Nanobody variants against bovine mitochondrial thioredoxin

The target was the thioredoxin domain of mitochondrial thioredoxin from Bos taurus, a small protein that reduces disulfides in other proteins.

Target sequence: TFNIQDGPDFQDRVVNSETPVVVDFHAQWCGPCKILGPRLEKVVAKQHGKVVMAKVDIDDHTDLALEYEVSAVPTVLAMKNGDVVDKFVGIKDEDQLEAFLKKLIG

Starting nanobody (VHH): QLQLVESGGGLVQAGGSMRLSCAASGFISDSEAGWHRQAPGKQRELVAKIEGDSPSYDDSVKGRFTISRDNTKNTVYLQMNSLKVEDTAVYYCAAFLDYPEYYFIYWGQGTQVTVSS

Computed backbone of the complex, before any changes:
């Protein structure tokens, strides 16, 4: 799991990633984000490196939120080969997250 | 649907002052609200935000800008003092409304601020 530092960082570590990436758009003041984040990290850790998790703080990276049309937090994008292939908004439980990742990984 | 309308922008000389206003069509008193800006050729960035009564600022504007709100008018303000040419940008108001499992983000249309030397 890693925090995006800037646009080039996002390009290199998410868009150009050879591994599927889940991108967690969040904010420090967002209560639901504090519930989802650790839960998603836990479920991602169980995938043995088949997916990586990137975190984007929308207060620091408003441009990325606008580019990917993120209008709510938390929003999670599933990205593969530079393309958004799935997304959800809000809190999900572990079973829902596992299903989301299974669709992404195959 | 919440609507945000910015006003107060325009042309100002360096060292001058300007106050921006953001009028909301509904209650925003319990939400985070803030100001972002986008300079020519640059990406939009957070300038100031207010959570309840607690303001915070980007380092580039600390001591010069003050965010405030008037909950009776559903309006958020940005007082900009000691303006510099690099403050030239389109300024956007944002507000976040909370829902049980997420926060939704609303944006204004923007107001141009131009600081001349």
């Amino acid at each position: 799991t890693f925090n995006i530092q800037d646009g080039p960082d996002f390009q290199d570590r998410v868009v150009n990633s050879e591994t599927p990436v889940v991108v967690d758009f969040h904010a420090q003041w967002c209560g639901p984000c504090k519930i989802l984040g650790p839960r998603l990290e836990k479920v991602v850790a169980k995938q043995h490196g088949k997916v990586v998790m990137a975190k984007v703080d929308i207060d620091d990276h408003t441009d990325l939120a606008l580019e990917y049309e993120v209008s709510a937090v938390p929003t999670v994008l599933a990205m593969k080969n530079g393309d958004v292939v799935d997304k959800f908004v809000g809190i999900k439980d572990e079973d829902q997250l596992e299903a989301f990742l299974k669709k992404l990984i195959g | 649907q919440l609507q945000l309308v910015e006003s107060g922008g325009g042309l100002v000389q360096a060292g001058g002052s300007m106050r921006l206003s953001c009028a909301a069509s509904g209650f925003i008193s319990d939400s985070e609200a803030g100001w972002h800006r986008q300079a020519p050729g640059k990406q939009r960035e957070l300038v100031a935000k207010i959570e309840g009564d607690s303001p915070s600022y980007d380092d580039s504007v600390k001591g010069r800008f003050t965010i405030s709100r008037d909950n009776t008018k559903n309006t958020v303000y940005l007082q900009m003092n000691s303006l510099k040419v690099e403050d030239t940008a389109v300024y956007y108001c944002a507000a976040f409304l909370d829902y049980p499992e997420y926060y939704f983000i609303y944006w204004g249309q923007g107001t141009q601020v131009t600081v001349s030397s």

The site lay mainly on target loops around W29, I58, D59 and S71 to P74, bordered by helical residues P32, T62, D63 and L66 and by the stretch from V89 to I91. Numbering is sequential along each chain and follows no antibody scheme, and every mutation was in the binder. All structures and binding outcomes here were computed by a model, and none was measured. Each step was made on, and compared with, the best design so far, called the reference.

1. K49->R/E101->A lowered predicted affinity, and the start remained the reference. Binder K49 in CDR2 had formed a salt bridge with target D59, while E101 in CDR3 had grazed target P32, P74, G90 and I91. The variant could not be placed reliably, and neither mutation could be blamed individually.

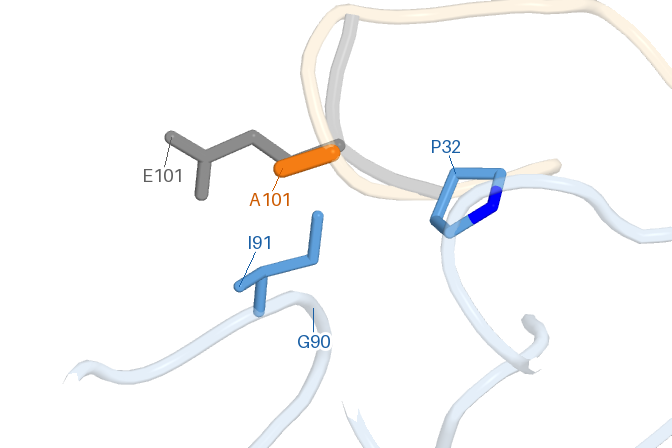
E101->A near target P32, G90 and I91, with the old side chain gray, the new one orange and target residues blue. Here and below, any dashes link polar atoms that lie close in one sampled model; the text follows the consensus of the predictions, so the two can differ.

2. E101->F alone also gave a poorer predicted binder and was dropped. An aromatic ring replaced an acid that had made only glancing contact. With the new binding geometry uncertain, the contacts offered no explanation.

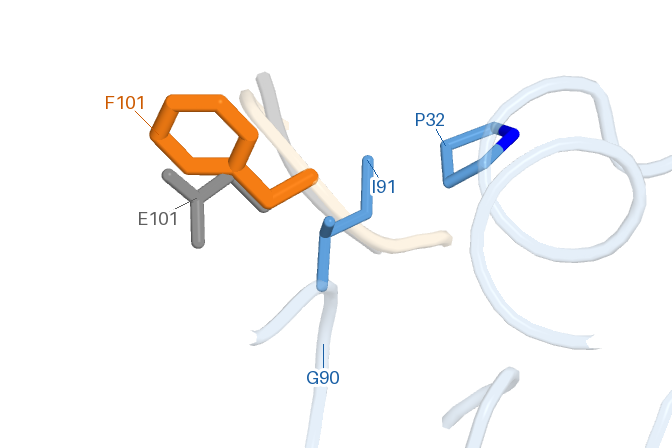
E101->F beside target P32, G90 and I91.

3. With E32->Y, predicted affinity was far higher, and this variant became the reference. In CDR1, binder E32 had lain against target W29 and hydrogen-bonded to it, but had also sat close to the negative charge of target D59. Tyrosine kept the packing without the charge, so relief of repulsion probably outweighed the lost hydrogen bond.

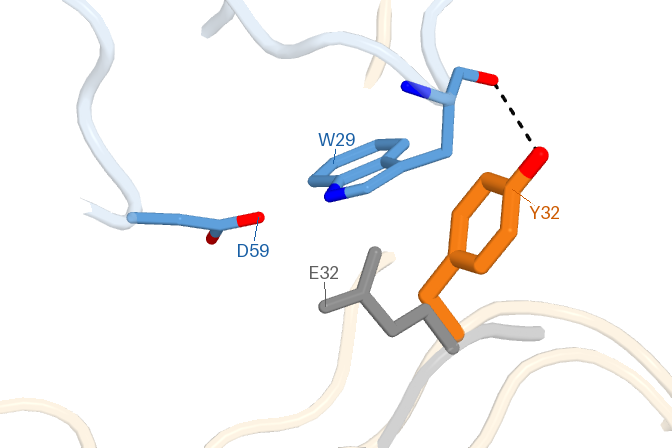
E32->Y with target W29 and D59.

4. E51->V/F104->A was predicted to stabilize the complex greatly, and both mutations were carried forward. In CDR2, valine packed against target W29, which the glutamate had only brushed in the reference. In CDR3, alanine gave up the phenylalanine's packing on target S71. Binder F96 also gained contact with target V73, and binder E101 a backbone hydrogen bond with target I91. A nonpolar neighbor plausibly suited the tryptophan ring, though this step did not separate the two mutations.

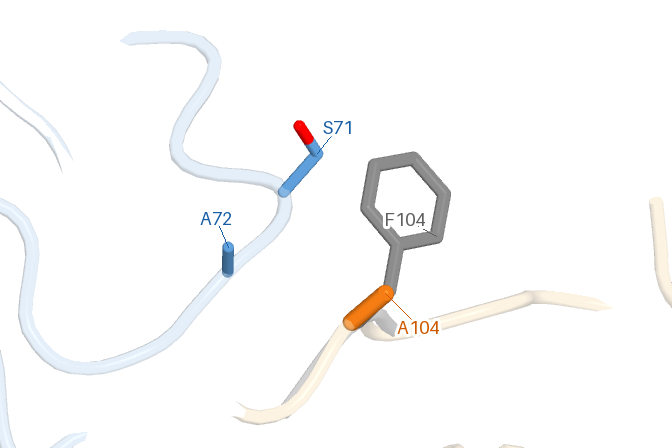
F104->A beside target S71 and A72.

5. Y103->F/I105->P made the design far less likely to bind, by the model, and was rejected. Binder Y103 had covered target W29, C30 and P32 and hydrogen-bonded to the backbones of G31 and V73, while binder I105 had paired its backbone with target S71. No dependable complex emerged for the variant. Proline lacks the amide hydrogen used in backbone pairing, and phenylalanine lacks the hydroxyl, so either loss could have contributed.

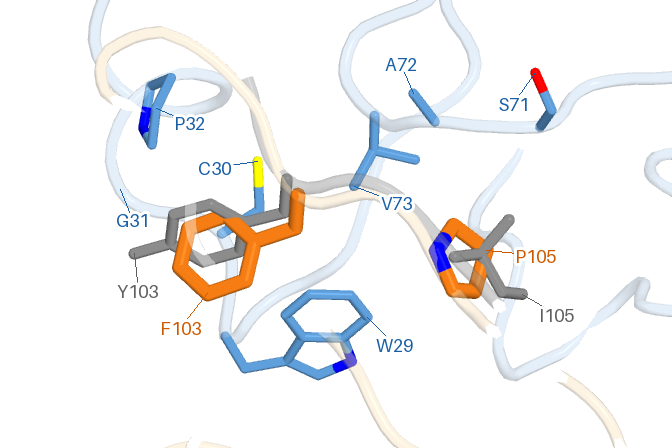
Y103->F/I105->P with target W29 to P32 and S71 to V73.

6. I105->K lowered predicted affinity, leaving the reference unchanged. Lysine kept both the backbone bond and the packing with target S71, and binder K49 added packing on target D59. These contacts did not explain the decline, although a charge may have been costly beside a largely nonpolar patch.

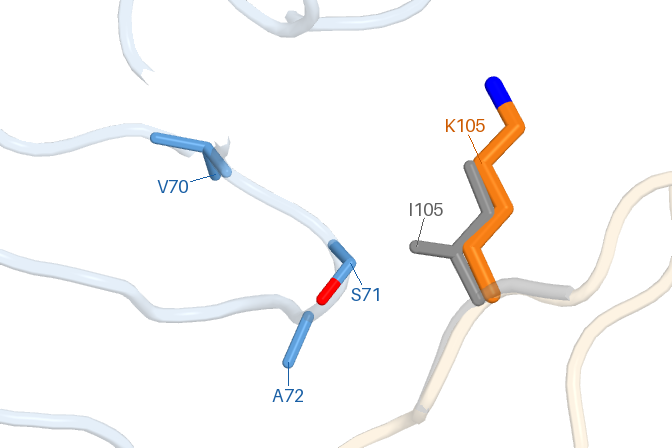
I105->K near target V70, S71 and A72.

7. Y103->I left predicted affinity about the same and was not adopted. Isoleucine still covered target W29, C30 and P32 and kept the backbone bond to V73. The bond to target G31 disappeared, as did binder F96's contacts with target I58 and V73. Hydrophobic coverage and backbone pairing thus seemed to matter more here than the hydroxyl.

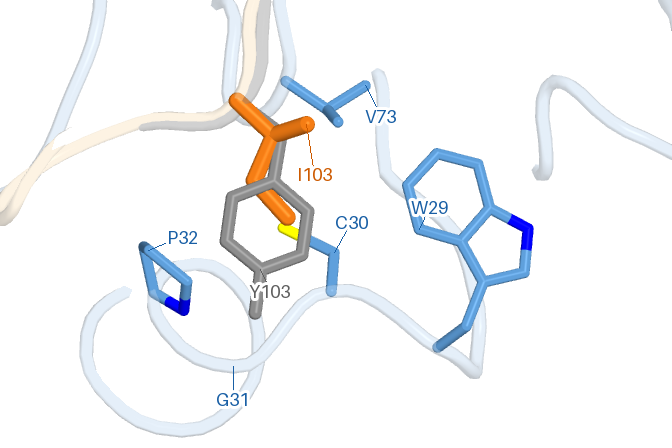
Y103->I with target W29, C30, G31, P32 and V73.

8. V51->H was predicted to destabilize the complex, so valine stayed. Histidine found no lasting contact to replace valine's packing on target W29, and binder F96 lost touch with target I58 and V73. Like the earlier glutamate, this larger, more polar residue appeared a poorer match for the tryptophan.

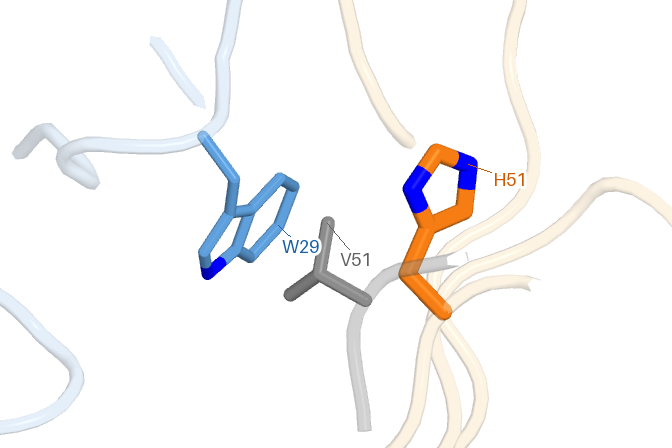
V51->H beside target W29.

9. P100->I/A104->F was about as likely to bind as the reference, by the model, and was set aside. Binder position 100 stayed at the fringe, near target P32. The restored phenylalanine packed on target S71 again, while binder E101 lost its backbone bond to target I91. The effects may have been small or may have offset each other.

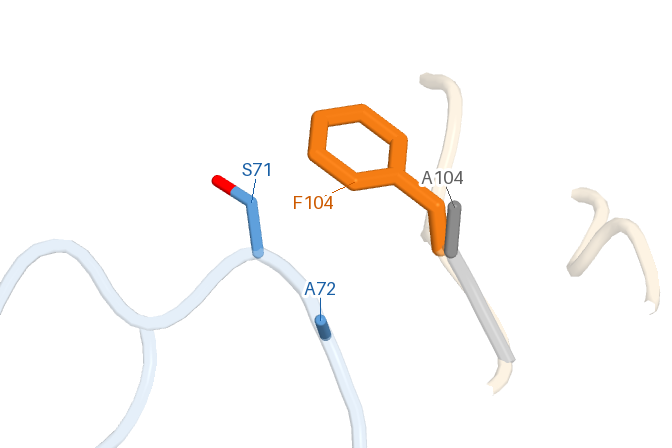
A104->F next to target S71 and A72.

10. Y99->M/I105->S yielded a poorer predicted binder and was discarded. Methionine lost the tyrosine's faint contact with target P32. Serine kept the backbone pairing with target S71 and added another hydrogen bond to it, but the bond from binder E101 to target I91 was lost. A need for nonpolar bulk at binder position 105 would fit this and step 6, though the paired mutation left the cause open.

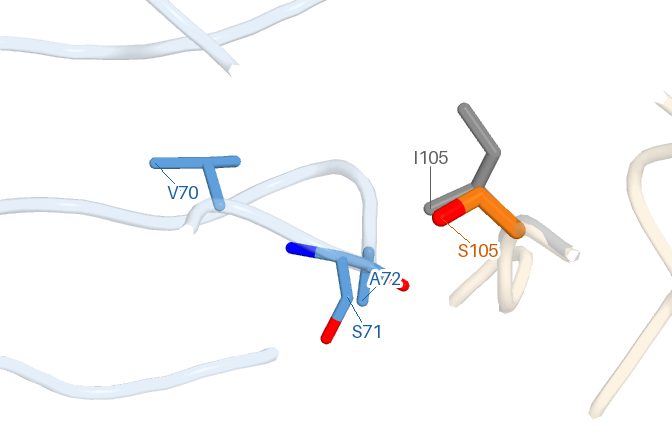
I105->S near target V70, S71 and A72.

11. Predicted affinity was lower with F96->Y/Y102->I, and neither mutation was kept. Binder F96 had reached target W29, I58 and V73, whereas tyrosine met only W29. Isoleucine retained target A72 but lost V89, and binder E101 again lost its bond to target I91. The thinner CDR3 interface may explain the result, without singling out either mutation.

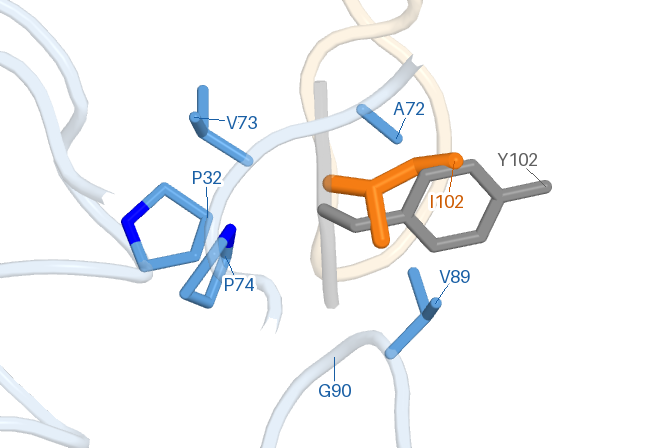
Y102->I among target P32, A72, V73, P74, V89 and G90.

12. F96->V produced a better predicted binder, which became the reference. Valine kept target W29 but gave up I58 and V73, while binder I105 now packed on target V73. The smaller side chain may have let CDR3 settle more comfortably, which would also fit the poorer showing of the variant with bulky tyrosine here.

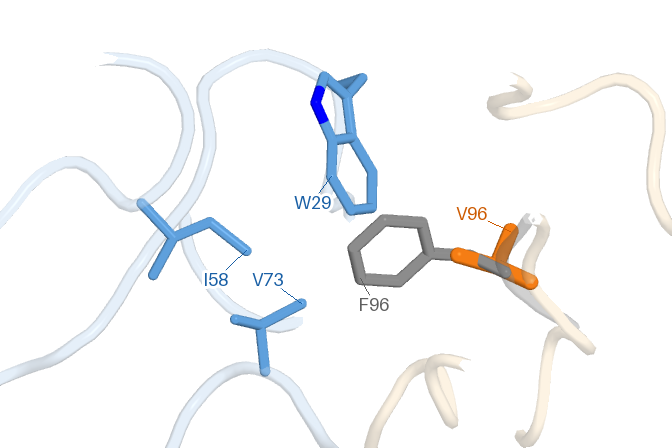
F96->V with target W29, I58 and V73.

13. Y102->N made no clear difference to predicted affinity, and tyrosine was retained. Asparagine held the contact with target V89 and lost that with A72, suggesting that an aromatic ring was not essential at this position.

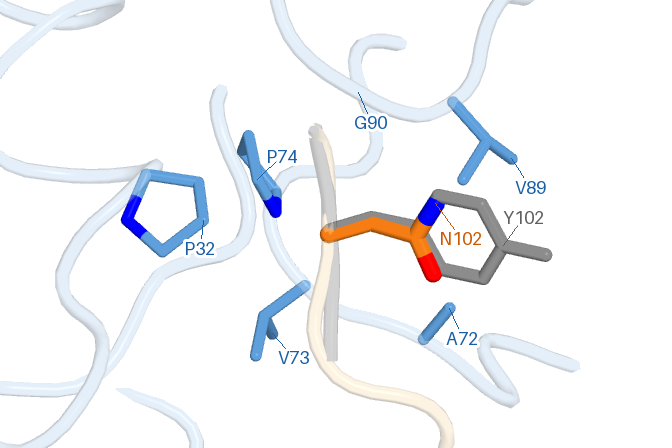
Y102->N among target P32, A72, V73, P74, V89 and G90.

14. Y32->M gave a comparable predicted binder, so the reference stood. Methionine lay against target W29 as tyrosine had. This supported the inference that step 3 owed more to removing the acid than to adding a ring.

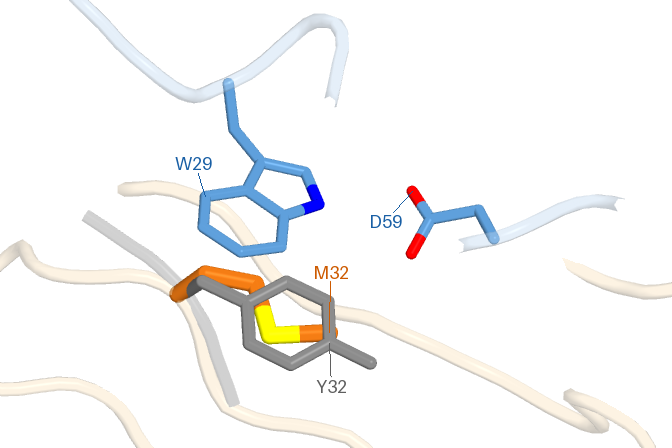
Y32->M with target W29 and D59.

15. A104->H was predicted to leave the stability of the complex roughly unchanged and was not taken forward. Histidine packed on target S71, which alanine had only skimmed, and binder I105 gained contact with target W29. As in step 9, fuller contact here brought no evident benefit.

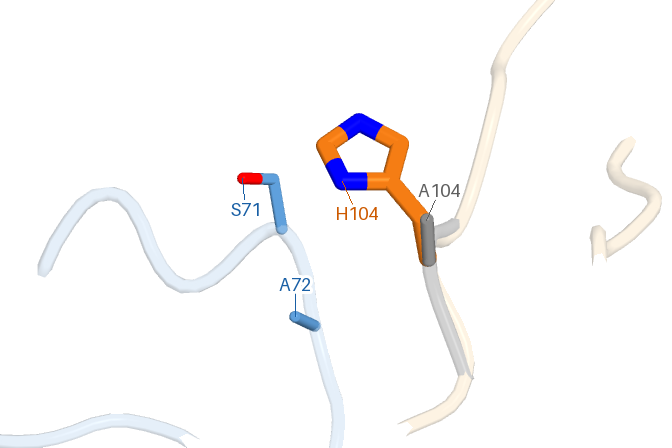
A104->H beside target S71 and A72.

16. After K49->Y, the design was less likely to bind, by the model, and lysine stayed. Tyrosine packed on target W29 but gave up lysine's packing and salt bridge with target D59. The new contact apparently could not replace the charge pair.

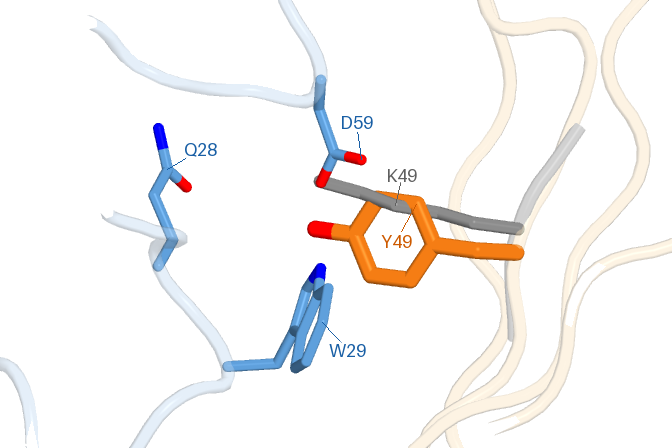
K49->Y with target Q28, W29 and D59.

The best design was the reference from step 12, carrying E32->Y/E51->V/F96->V/F104->A. Its predicted affinity was far higher than that of the start, and its interface was modelled with confidence.

Final sequence: QLQLVESGGGLVQAGGSMRLSCAASGFISDSYAGWHRQAPGKQRELVAKIVGDSPSYDDSVKGRFTISRDNTKNTVYLQMNSLKVEDTAVYYCAAVLDYPEYYAIYWGQGTQVTVSS

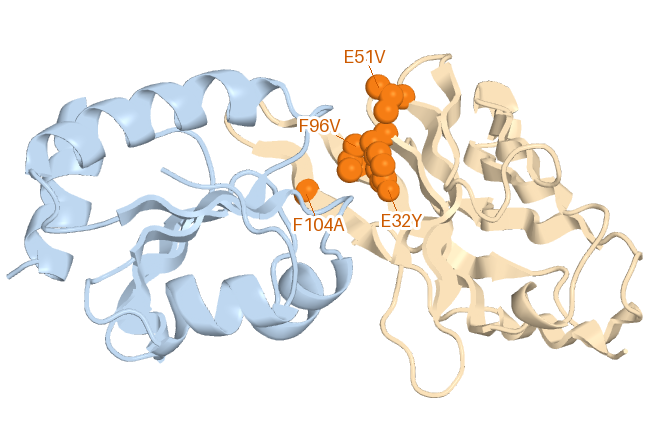
The whole final complex, with the target pale blue, the binder pale orange and side chains that differ from the start as orange spheres.

Overall, the predictions favored uncharged packing around target W29: tyrosine or methionine at binder position 32, compact valines at 51 and 96, and tyrosine or isoleucine at 103. Target D59 was best served by lysine at binder position 49, with no acid at 32. CDR3 was held by backbone hydrogen bonds from binder positions 101, 103 and 105 to target I91, V73 and S71, respectively, and did best with glutamate at 101 and isoleucine at 105. Binder positions 102 and 104 tolerated some variety. Framework residues H36, Q43, R44, L46 and W107 covered target D59, T62, D63 and L66, but were never varied.

The predictions argued against histidine at binder position 51, tyrosine at 49, phenylalanine at 101 and lysine at 105. Proline or serine at 105, tyrosine at 96 and glutamate at 51 also looked best avoided, although that evidence came only from paired mutations.